The target was the DRBM domain of Ribonuclease 3 from Listeria monocytogenes serotype 4b.

Target sequence: DYKTQLQEIVQRDRDVLIEYDILGETGPAHNKAFDAQVIVNGQVLGKGSGRTKKQAEQSAAQFAINQLTH

Starting nanobody, numbered sequentially along the chain: EVQLVESGGGVVQPGGSLRLSCAASGFTISGYYLYWYRQAAGIERELIARIKPDGDTKYVDSVKGRFTISRDNSENTMYLQMNSLRAEDTGLYYCAARKKGTRFVPTLLYWGQGTLVTVSS

Predicted structure:
């Protein structure tokens, strides 16, 4: 679970807020695509997409983890 | 010109209270996420509280129960009520405003310049 992993990484030694925004959706009701961003300490750290809001958020979290570990 | 201007900082004893204000000009805050950050010497700036356009609030654990973020859209101003202040709360306090982006329009972020809060006995 990338959302859980991101939380563990950024909150290990710090009291940090993590938030997710859904930026938009497209497509018909049975085939939606969602875009999300993750905000860490008030700064956008990752963006992602998926067929559900949860998948888009997980994708954004994965992006943020990669940014923090590289 | 867009500005956020913080005020209300000062020197206070432990256990005391302060109320910070963040007055916005050049835009209306009603559609914005609003934030308070603080920065202690030698430490990176940390987000401590956030209020959404609908009034929903979120706080870091270290300030929960002691600080209250609020907004007054009619006065175009955000506030931070700070109670039960501790030495660890000393620092520069900044406000920020973020407009939620869309798929193709990036998130817009504005910053204030800070107000100093010193908690000392």
């Amino acid at each position: 679970d990338y959302k859980t992993q991101l939380q563990e990484i950024v909150q290990r030694d710090r009291d940090v807020l993590i938030e997710y925004d859904i930026l938009g959706e497209t497509g018909p009701a049975h085939n939606k695509a969602f875009d999300a961003q993750v905000i860490v300490n008030g700064q956008v750290l990752g963006k992602g997409s998926g067929r559900t809001k949860k998948q888009a958020e997980q994708s954004a979290a994965q992006f943020a983890i990669n940014q923090l570990t590289h | 010109e867009v500005q956020l201007v913080e005020s209300g900082g000062g020197v206070v004893q432990p256990g005391g209270s302060l109320r910070l204000s963040c007055a916005a000009s050049g835009f209306t805050i009603s559609g914005y996420y609003l934030y308070w950050y603080r920065q202690a010497a030698g430490i990176e700036r940390e987000l401590i509280a956030r209020i959404k356009p609908d009034g929903d609030t979120k706080y870091v654990d270290s300030v929960k129960g002691r600080f209250t973020i609020s907004r007054d859209n009619s006065e175009n101003t955000m506030y931070l009520q700070m109670n039960s202040l501790r030495a660890e709360d000393t620092g520069l306090y900044y406000c920020a405003a973020r407009k939620k982006g869309t798929r193709f329009v990036p998130t817009l972020l504005y910053w204030g310049q800070g107000t100093l809060v010193t908690v000392s006995s």

All structures and binding effects described here were computed rather than measured, so however plausible, they remain predictions.

The first round changed Leu109 to Thr in the binder's CDR3 loop, where the leucine only grazed the target's Gln43. With this mutation, predicted affinity held steady. Thr109 made no lasting contact with the target, while elsewhere the binder's Arg98 gained a salt bridge to the target's Glu19. The leucine had probably contributed little, and the starting design remained the current lead.

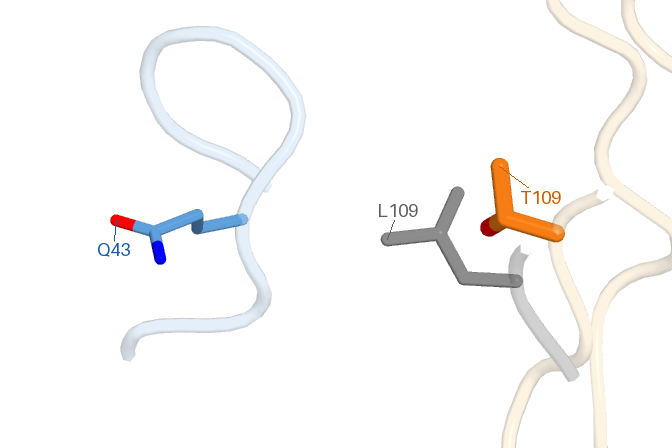
Leu109 to Thr beside the target's Gln43, with the old side chain in gray, the new one in orange and the target in blue. In every panel, a dashed line is a polar contact in that particular model; a bond that most other predictions lack is treated as absent in the text.

Next came Arg103 to Tyr in CDR3. The arginine lay against the target's Thr26 and Asp35, forming a salt bridge with the latter. Compared with the current lead, the mutation was predicted to reduce affinity. The variant could not be placed reliably on the target, but a likely reason for the drop was that a neutral ring could not replace the charge pairing with Asp35. Arg103 was kept.

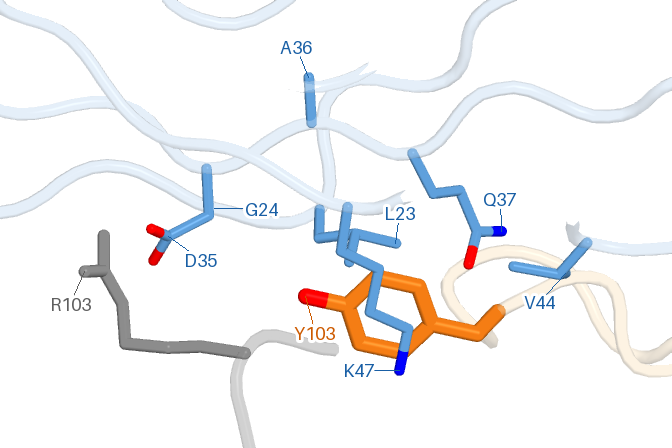
Arg103 to Tyr, laid onto the earlier design's pose, with target residues including Leu23, Asp35 and Gln37.

In CDR2, Lys58 was mutated to His. The lysine rested on the target's Leu17 and hydrogen-bonded to the backbone of its Ile18. Predicted affinity improved, and this variant became the current lead. His58 kept the Leu17 contact without the hydrogen bond. Elsewhere, the binder's Arg50 and Arg103 gained packing against the target's Leu17 and Leu23, respectively, and its Arg98 formed a salt bridge with Glu19. In exchange, the binder lost backbone hydrogen bonds from Leu47 to the target's Asn41 and from Ser62 to the target's Asp15, and its Val60 left Leu17. The benefit may have come from this broader resettling around a compact ring.

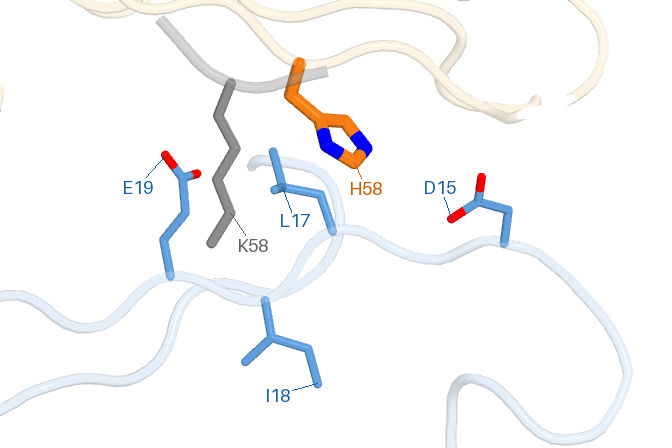
Lys58 to His, with the target's Asp15, Leu17, Ile18 and Glu19.

The following round changed Thr102 to Ser, at a CDR3 position that only brushed the target's Leu23. Modelled binding held. Serine touched Leu23 just as lightly, suggesting that threonine's extra methyl group did little at the interface. The mutation was not carried forward.

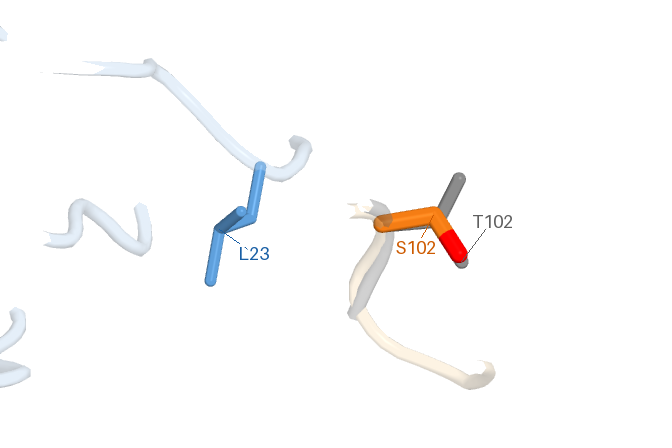
Thr102 to Ser, with the target's Leu23.

The binder's Arg103 was then mutated to Asn. In the current lead, this arginine lay across the target's Leu23, Thr26 and Asp35 and still paired with the aspartate's charge. Engineered into that design, the mutation loosened predicted binding. Asn103 scarcely reached Leu23 and Asp35, and the binder's Thr107 lost its packing against the target's Val44. Asparagine apparently lacked the length and charge to do the arginine's job, and it was set aside.

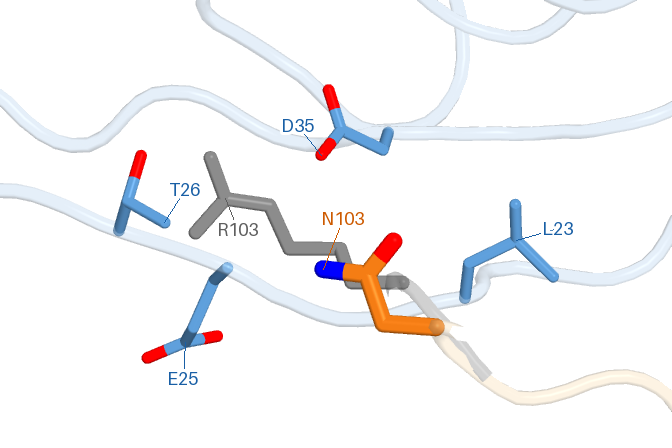
Arg103 to Asn, with the target's Leu23, Glu25, Thr26 and Asp35.

Arg103 to Val replaced the same binder residue, with its packing and its salt bridge to the target's Asp35, by a small branched hydrocarbon. When the binder was modified this way, its computed affinity fell sharply. No dependable bound arrangement emerged. Like tyrosine and asparagine, valine offered no positive charge, so the results together pointed to a need for a long, basic side chain. Arg103 stayed.

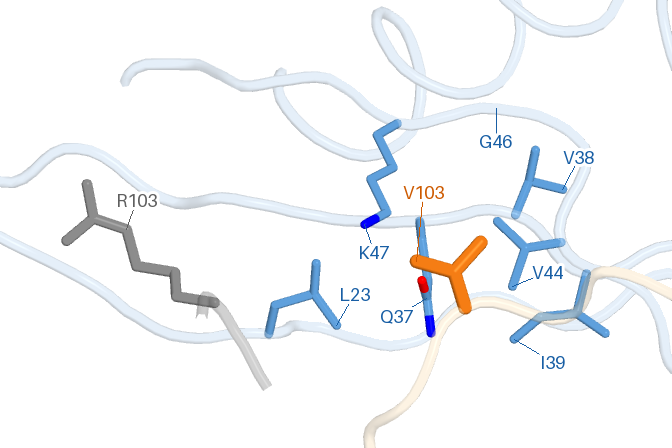
Arg103 to Val, overlaid on the earlier design's pose, with target residues including Leu23, Gln37, Ile39 and Val44.

Further along CDR3, Thr107 was changed to Asn. The threonine hydrogen-bonded to the target's Gln37 and sat against its Val44. Relative to the current lead, this mutation was predicted to reduce affinity greatly, and it was dropped. The variant's position on the target was uncertain. Asparagine is also small and able to form hydrogen bonds, so the known contacts did not explain so large a loss.

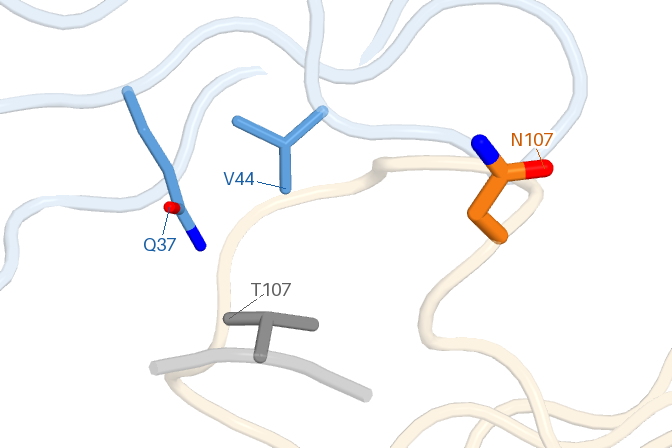
Thr107 to Asn, laid onto the earlier design's pose, with the target's Gln37 and Val44.

Thr107 to Met put a long, flexible, nonpolar side chain where the binder's threonine met the target's Gln37 and Val44. Predicted affinity diminished versus the current lead. Methionine spread over the target's Ile39, Gly42, Gln43 and Val44 but made no hydrogen bond to Gln37. The wider packing seemingly did not make up for the lost polar contact or the added bulk, and the current lead was unchanged.

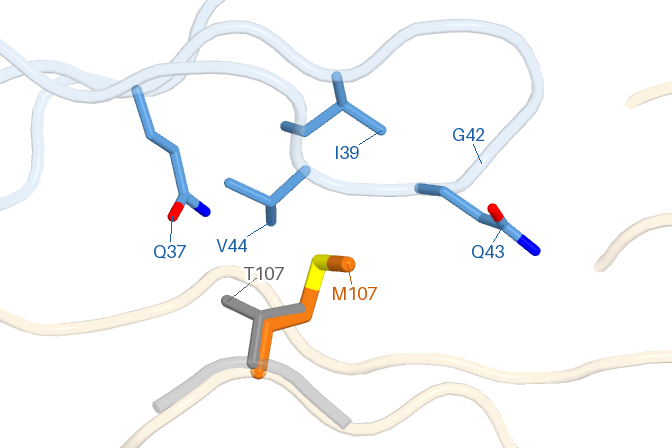
Thr107 to Met, with the target's Gln37, Ile39, Gly42, Gln43 and Val44.

Another CDR3 mutation was Gly101 to Ala. The glycine made only glancing contact with the target's Asp21, Leu23 and Gln37. Modelled binding with alanine worsened severely, and there was no trustworthy structure from which to read new contacts. Glycine fits tight spaces and allows backbone angles that other residues resist, so even a methyl group may have disturbed the loop. Gly101 was retained.

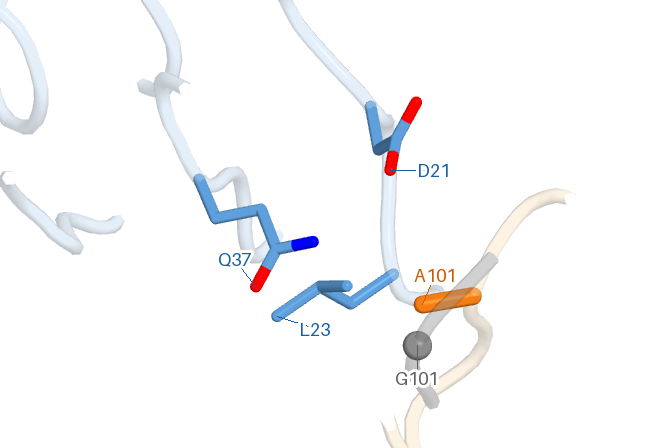
Gly101 to Ala, with the target's Asp21, Leu23 and Gln37.

Near the start of CDR3, Arg98 was mutated to Trp. The arginine formed salt bridges with the target's Glu19 and Asp21 and leaned on its Ile39. Introduced into the current lead, the mutation greatly loosened predicted binding. The variant found no convincing placement and was discarded. A rigid, neutral indole could not pair with either acidic residue as arginine had, and its bulk may have added to the cost.

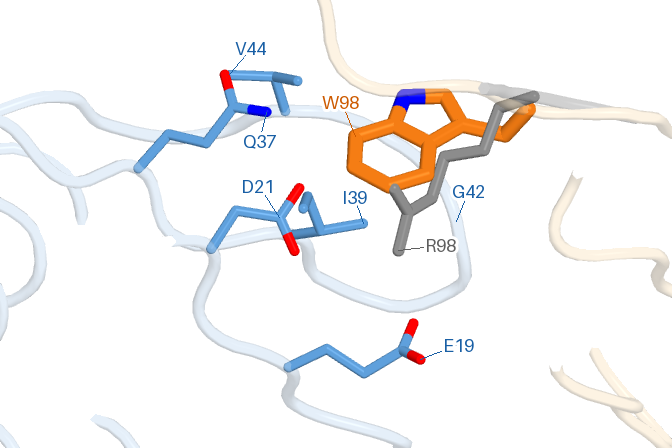
Arg98 to Trp, overlaid on the earlier design's pose, with target residues including Glu19, Asp21 and Ile39.

Thr107 to Asp brought a negative charge to the binder position that hydrogen-bonded to the target's Gln37 and touched its Val44. Through this mutation, predicted affinity rose, and the variant became the current lead, carrying both His58 and Asp107. The aspartate kept the Gln37 hydrogen bond, although it lay near the like charge of the target's Asp21. The binder's Lys100 gained a hydrogen bond to the backbone of the target's Ile22 and packing against Leu23. Meanwhile, the binder's Tyr35 and Arg98 lost their hydrogen bond and salt bridge, respectively, to the target's Glu19, and its Arg103 left Leu23. A shift in how CDR3 sat may have outweighed the repulsion, though the contacts did not show why aspartate and the similarly shaped asparagine fared so differently.

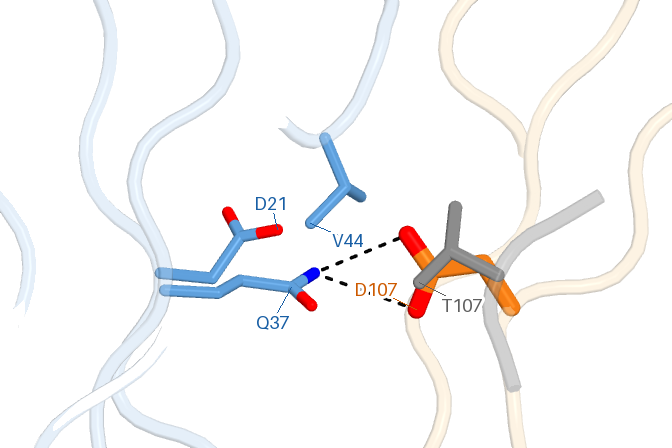
Thr107 to Asp, with the target's Asp21, Gln37 and Val44.

Asp107 to Glu then lengthened that binder side chain by one methylene group, at a site bonded to the target's Gln37 and close to its Asp21. Compared with the current lead, the mutation was predicted to lower affinity. Glutamate had the same hydrogen bond and the same acidic neighbor, so the contacts alone gave no explanation. Its extra flexibility may have made the bond costlier to hold. Asp107 stayed.

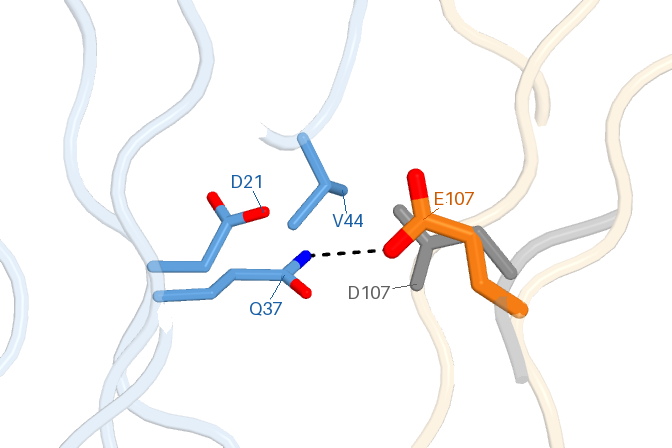
Asp107 to Glu, with the target's Asp21, Gln37 and Val44.

Asp107 to Trp exchanged the binder's short acid, and its hydrogen bond to the target's Gln37, for a large aromatic group. Expected affinity was greatly diminished, and the mutation was not kept. How the variant would sit on the target was unresolved. Taken with methionine and glutamate, the result suggested that longer side chains suited this position poorly, although asparagine had shown that small size was not enough.

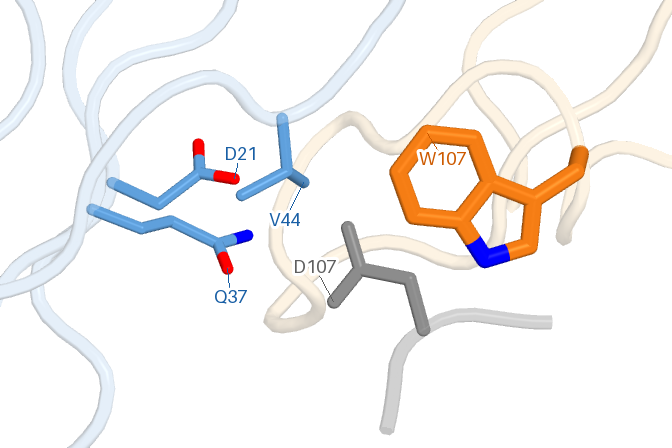
Asp107 to Trp, laid onto the earlier design's pose, with the target's Asp21, Gln37 and Val44.

In CDR1, Tyr35 was changed to Ile. The tyrosine lay against the target's Gly42. Predicted binding improved, and Ile35 joined His58 and Asp107 in the current lead. Isoleucine itself only skimmed Gly42, and the gains appeared in the binder's framework: Tyr37 packed against the target's Asn41, Arg45 made a backbone hydrogen bond to that same residue, and Glu46 formed a salt bridge with the target's Arg14. Removing the bulky ring may have let the framework settle closer to these target loops.

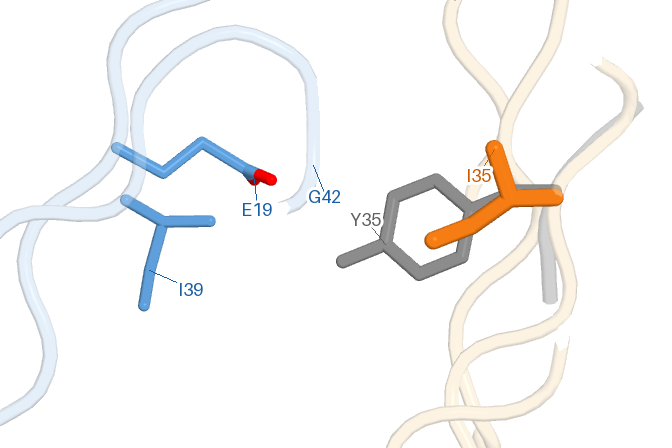
Tyr35 to Ile, with the target's Glu19, Ile39 and Gly42.

Back in CDR2, His58, which rested on the target's Leu17, was mutated to Met. Built into the current lead, the mutation loosened modelled binding. Methionine still covered Leu17, and the binder's Ser62 regained its backbone hydrogen bond to the target's Asp15, but the binder's Lys52 lost a salt bridge to the target's Glu19. Since lysine and methionine both reached Leu17 and both trailed histidine, the ring may have supported neighboring contacts better than a flexible chain did. His58 was kept.

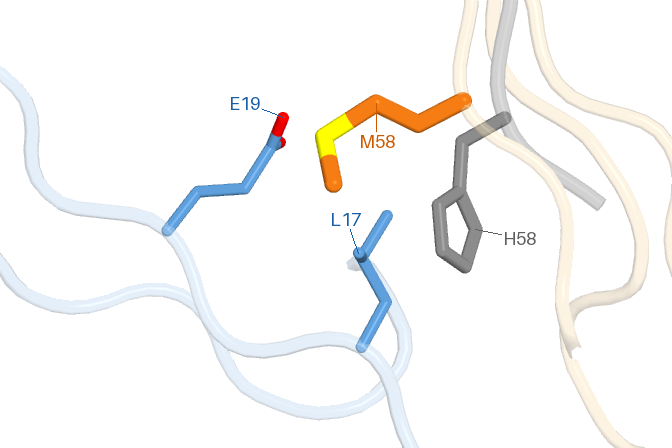
His58 to Met, with the target's Leu17 and Glu19.

Arg50 to Leu altered a CDR2 residue that both packed against the target's Leu17 and formed a salt bridge with its Glu19. With the binder so modified, computed affinity fell. Leucine made only faint contact with either residue, and the binder's Lys100 lost its packing on the target's Leu23. A shorter, uncharged side chain apparently filled neither of the arginine's roles, so Arg50 remained.

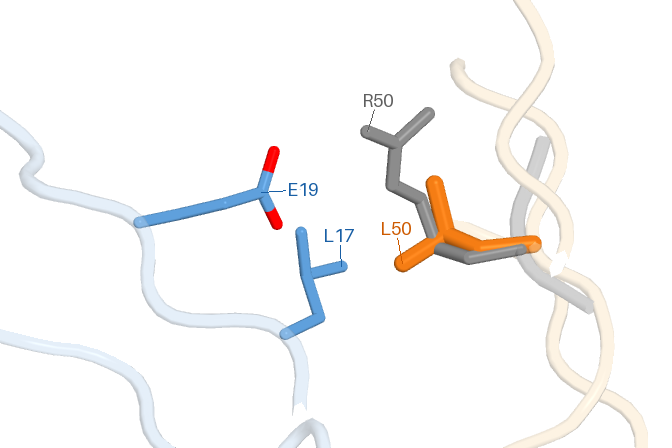
Arg50 to Leu, with the target's Leu17 and Glu19.

Arg50 to Glu reversed the charge of the same binder residue, the partner of the target's Leu17 and Glu19. Against the current lead, this was predicted to reduce affinity steeply, and it was not adopted. The complex could not be modelled with confidence. Most likely, an attraction to Glu19 had been replaced by repulsion between carboxylates.

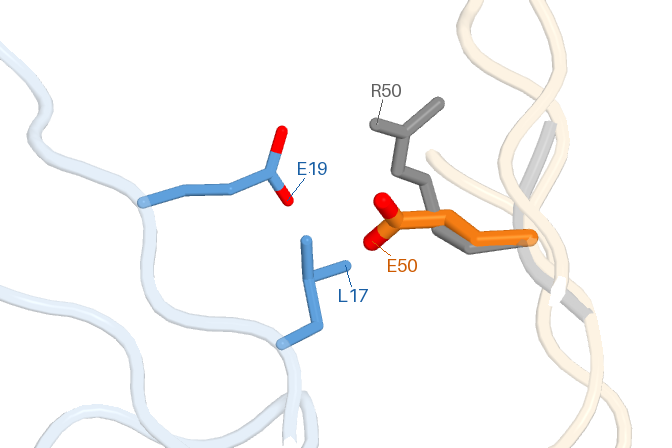
Arg50 to Glu, overlaid on the earlier design's pose, with the target's Leu17 and Glu19.

In CDR3, Lys100 was mutated to Ser. The lysine ran along the target's Asp21 and Leu23 and hydrogen-bonded to the backbone of its Ile22. Predicted affinity declined from that of the current lead. Serine made hydrogen bonds to the target's Asp21 and Gln37, and the binder's Tyr33 also bonded to Asp21. The binder's Asp107 traded its closeness to Asp21 for a salt bridge with the target's Lys47. However, the binder's Glu46 lost its salt bridge to the target's Arg14, and its Arg103 no longer packed against Asp35. The new polar contacts were apparently worth less than these losses and the lysine's own contacts, perhaps because polar groups must shed water to pair. Lys100 stayed.

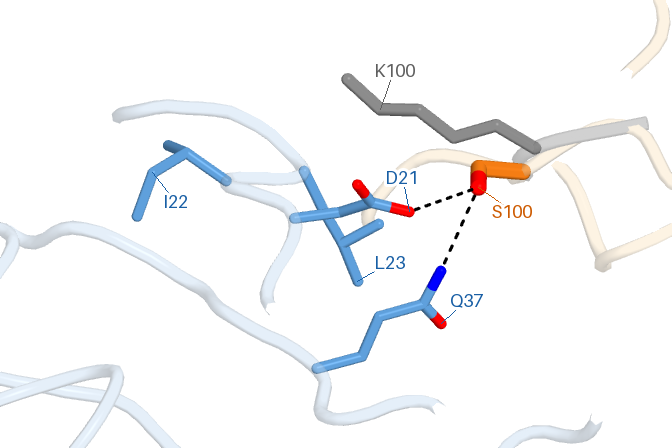
Lys100 to Ser, with the target's Asp21, Ile22, Leu23 and Gln37.

Arg50 to His placed an imidazole ring where the binder's arginine met the target's Leu17 and paired with its Glu19. Modelled binding worsened markedly, leaving the current lead in place. No reliable binding geometry was found. Histidine is shorter than arginine and mostly uncharged near neutral pH, so, like leucine and glutamate, it probably could not sustain the salt bridge.

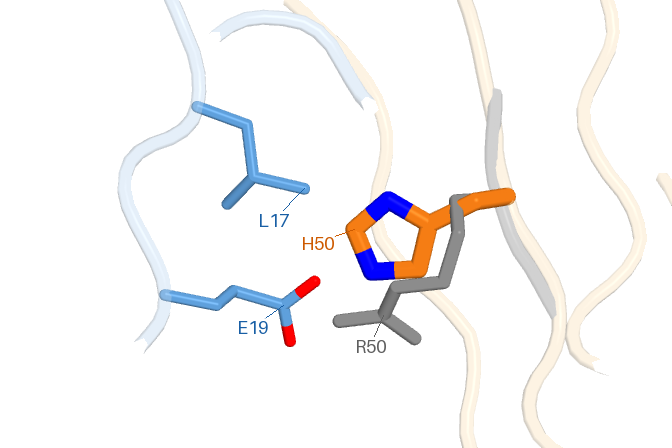
Arg50 to His, laid onto the earlier design's pose, with the target's Leu17 and Glu19.

The best design overall combined Tyr35 to Ile, Lys58 to His and Thr107 to Asp. It was predicted to bind far better than the starting nanobody, with moderate confidence in its modelled interface.

Final sequence: EVQLVESGGGVVQPGGSLRLSCAASGFTISGYYLIWYRQAAGIERELIARIKPDGDTHYVDSVKGRFTISRDNSENTMYLQMNSLRAEDTGLYYCAARKKGTRFVPDLLYWGQGTLVTVSS

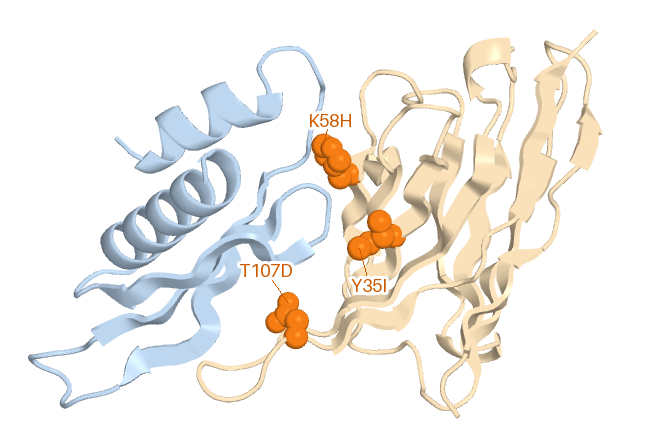
The whole final complex, with the target in pale blue, the binder in pale orange and the changed side chains Ile35, His58 and Asp107 as orange spheres.

Against this target, the predictions favored long, positively charged binder side chains facing the acidic residues of its strands. In the final model, the binder's Arg50 and Lys52 paired with the target's Glu19, Arg98 with Asp21 and Arg103 with Asp35, while Lys100 lay along Asp21 and Leu23 and bonded to the Ile22 backbone. Every replacement tried at binder positions 50, 98, 100 and 103 lowered predicted affinity. The framework, which was never mutated, held the target's loops, with Tyr37, Arg45 and Leu47 at the target's Asn41, Glu46 at its Arg14, and Val60 and Asp61 at its Asp15.

Around those anchors, the predictions favored compact binder residues: histidine at 58 against the target's Leu17, isoleucine over tyrosine at 35, and aspartate at 107 bonded to the target's Gln37. Positions 102 and 109 tolerated the modest changes tried. The changes to avoid were removing or reversing the positive charges, adding a side chain at Gly101, and placing asparagine or a longer side chain at 107, even one that touched more of the target.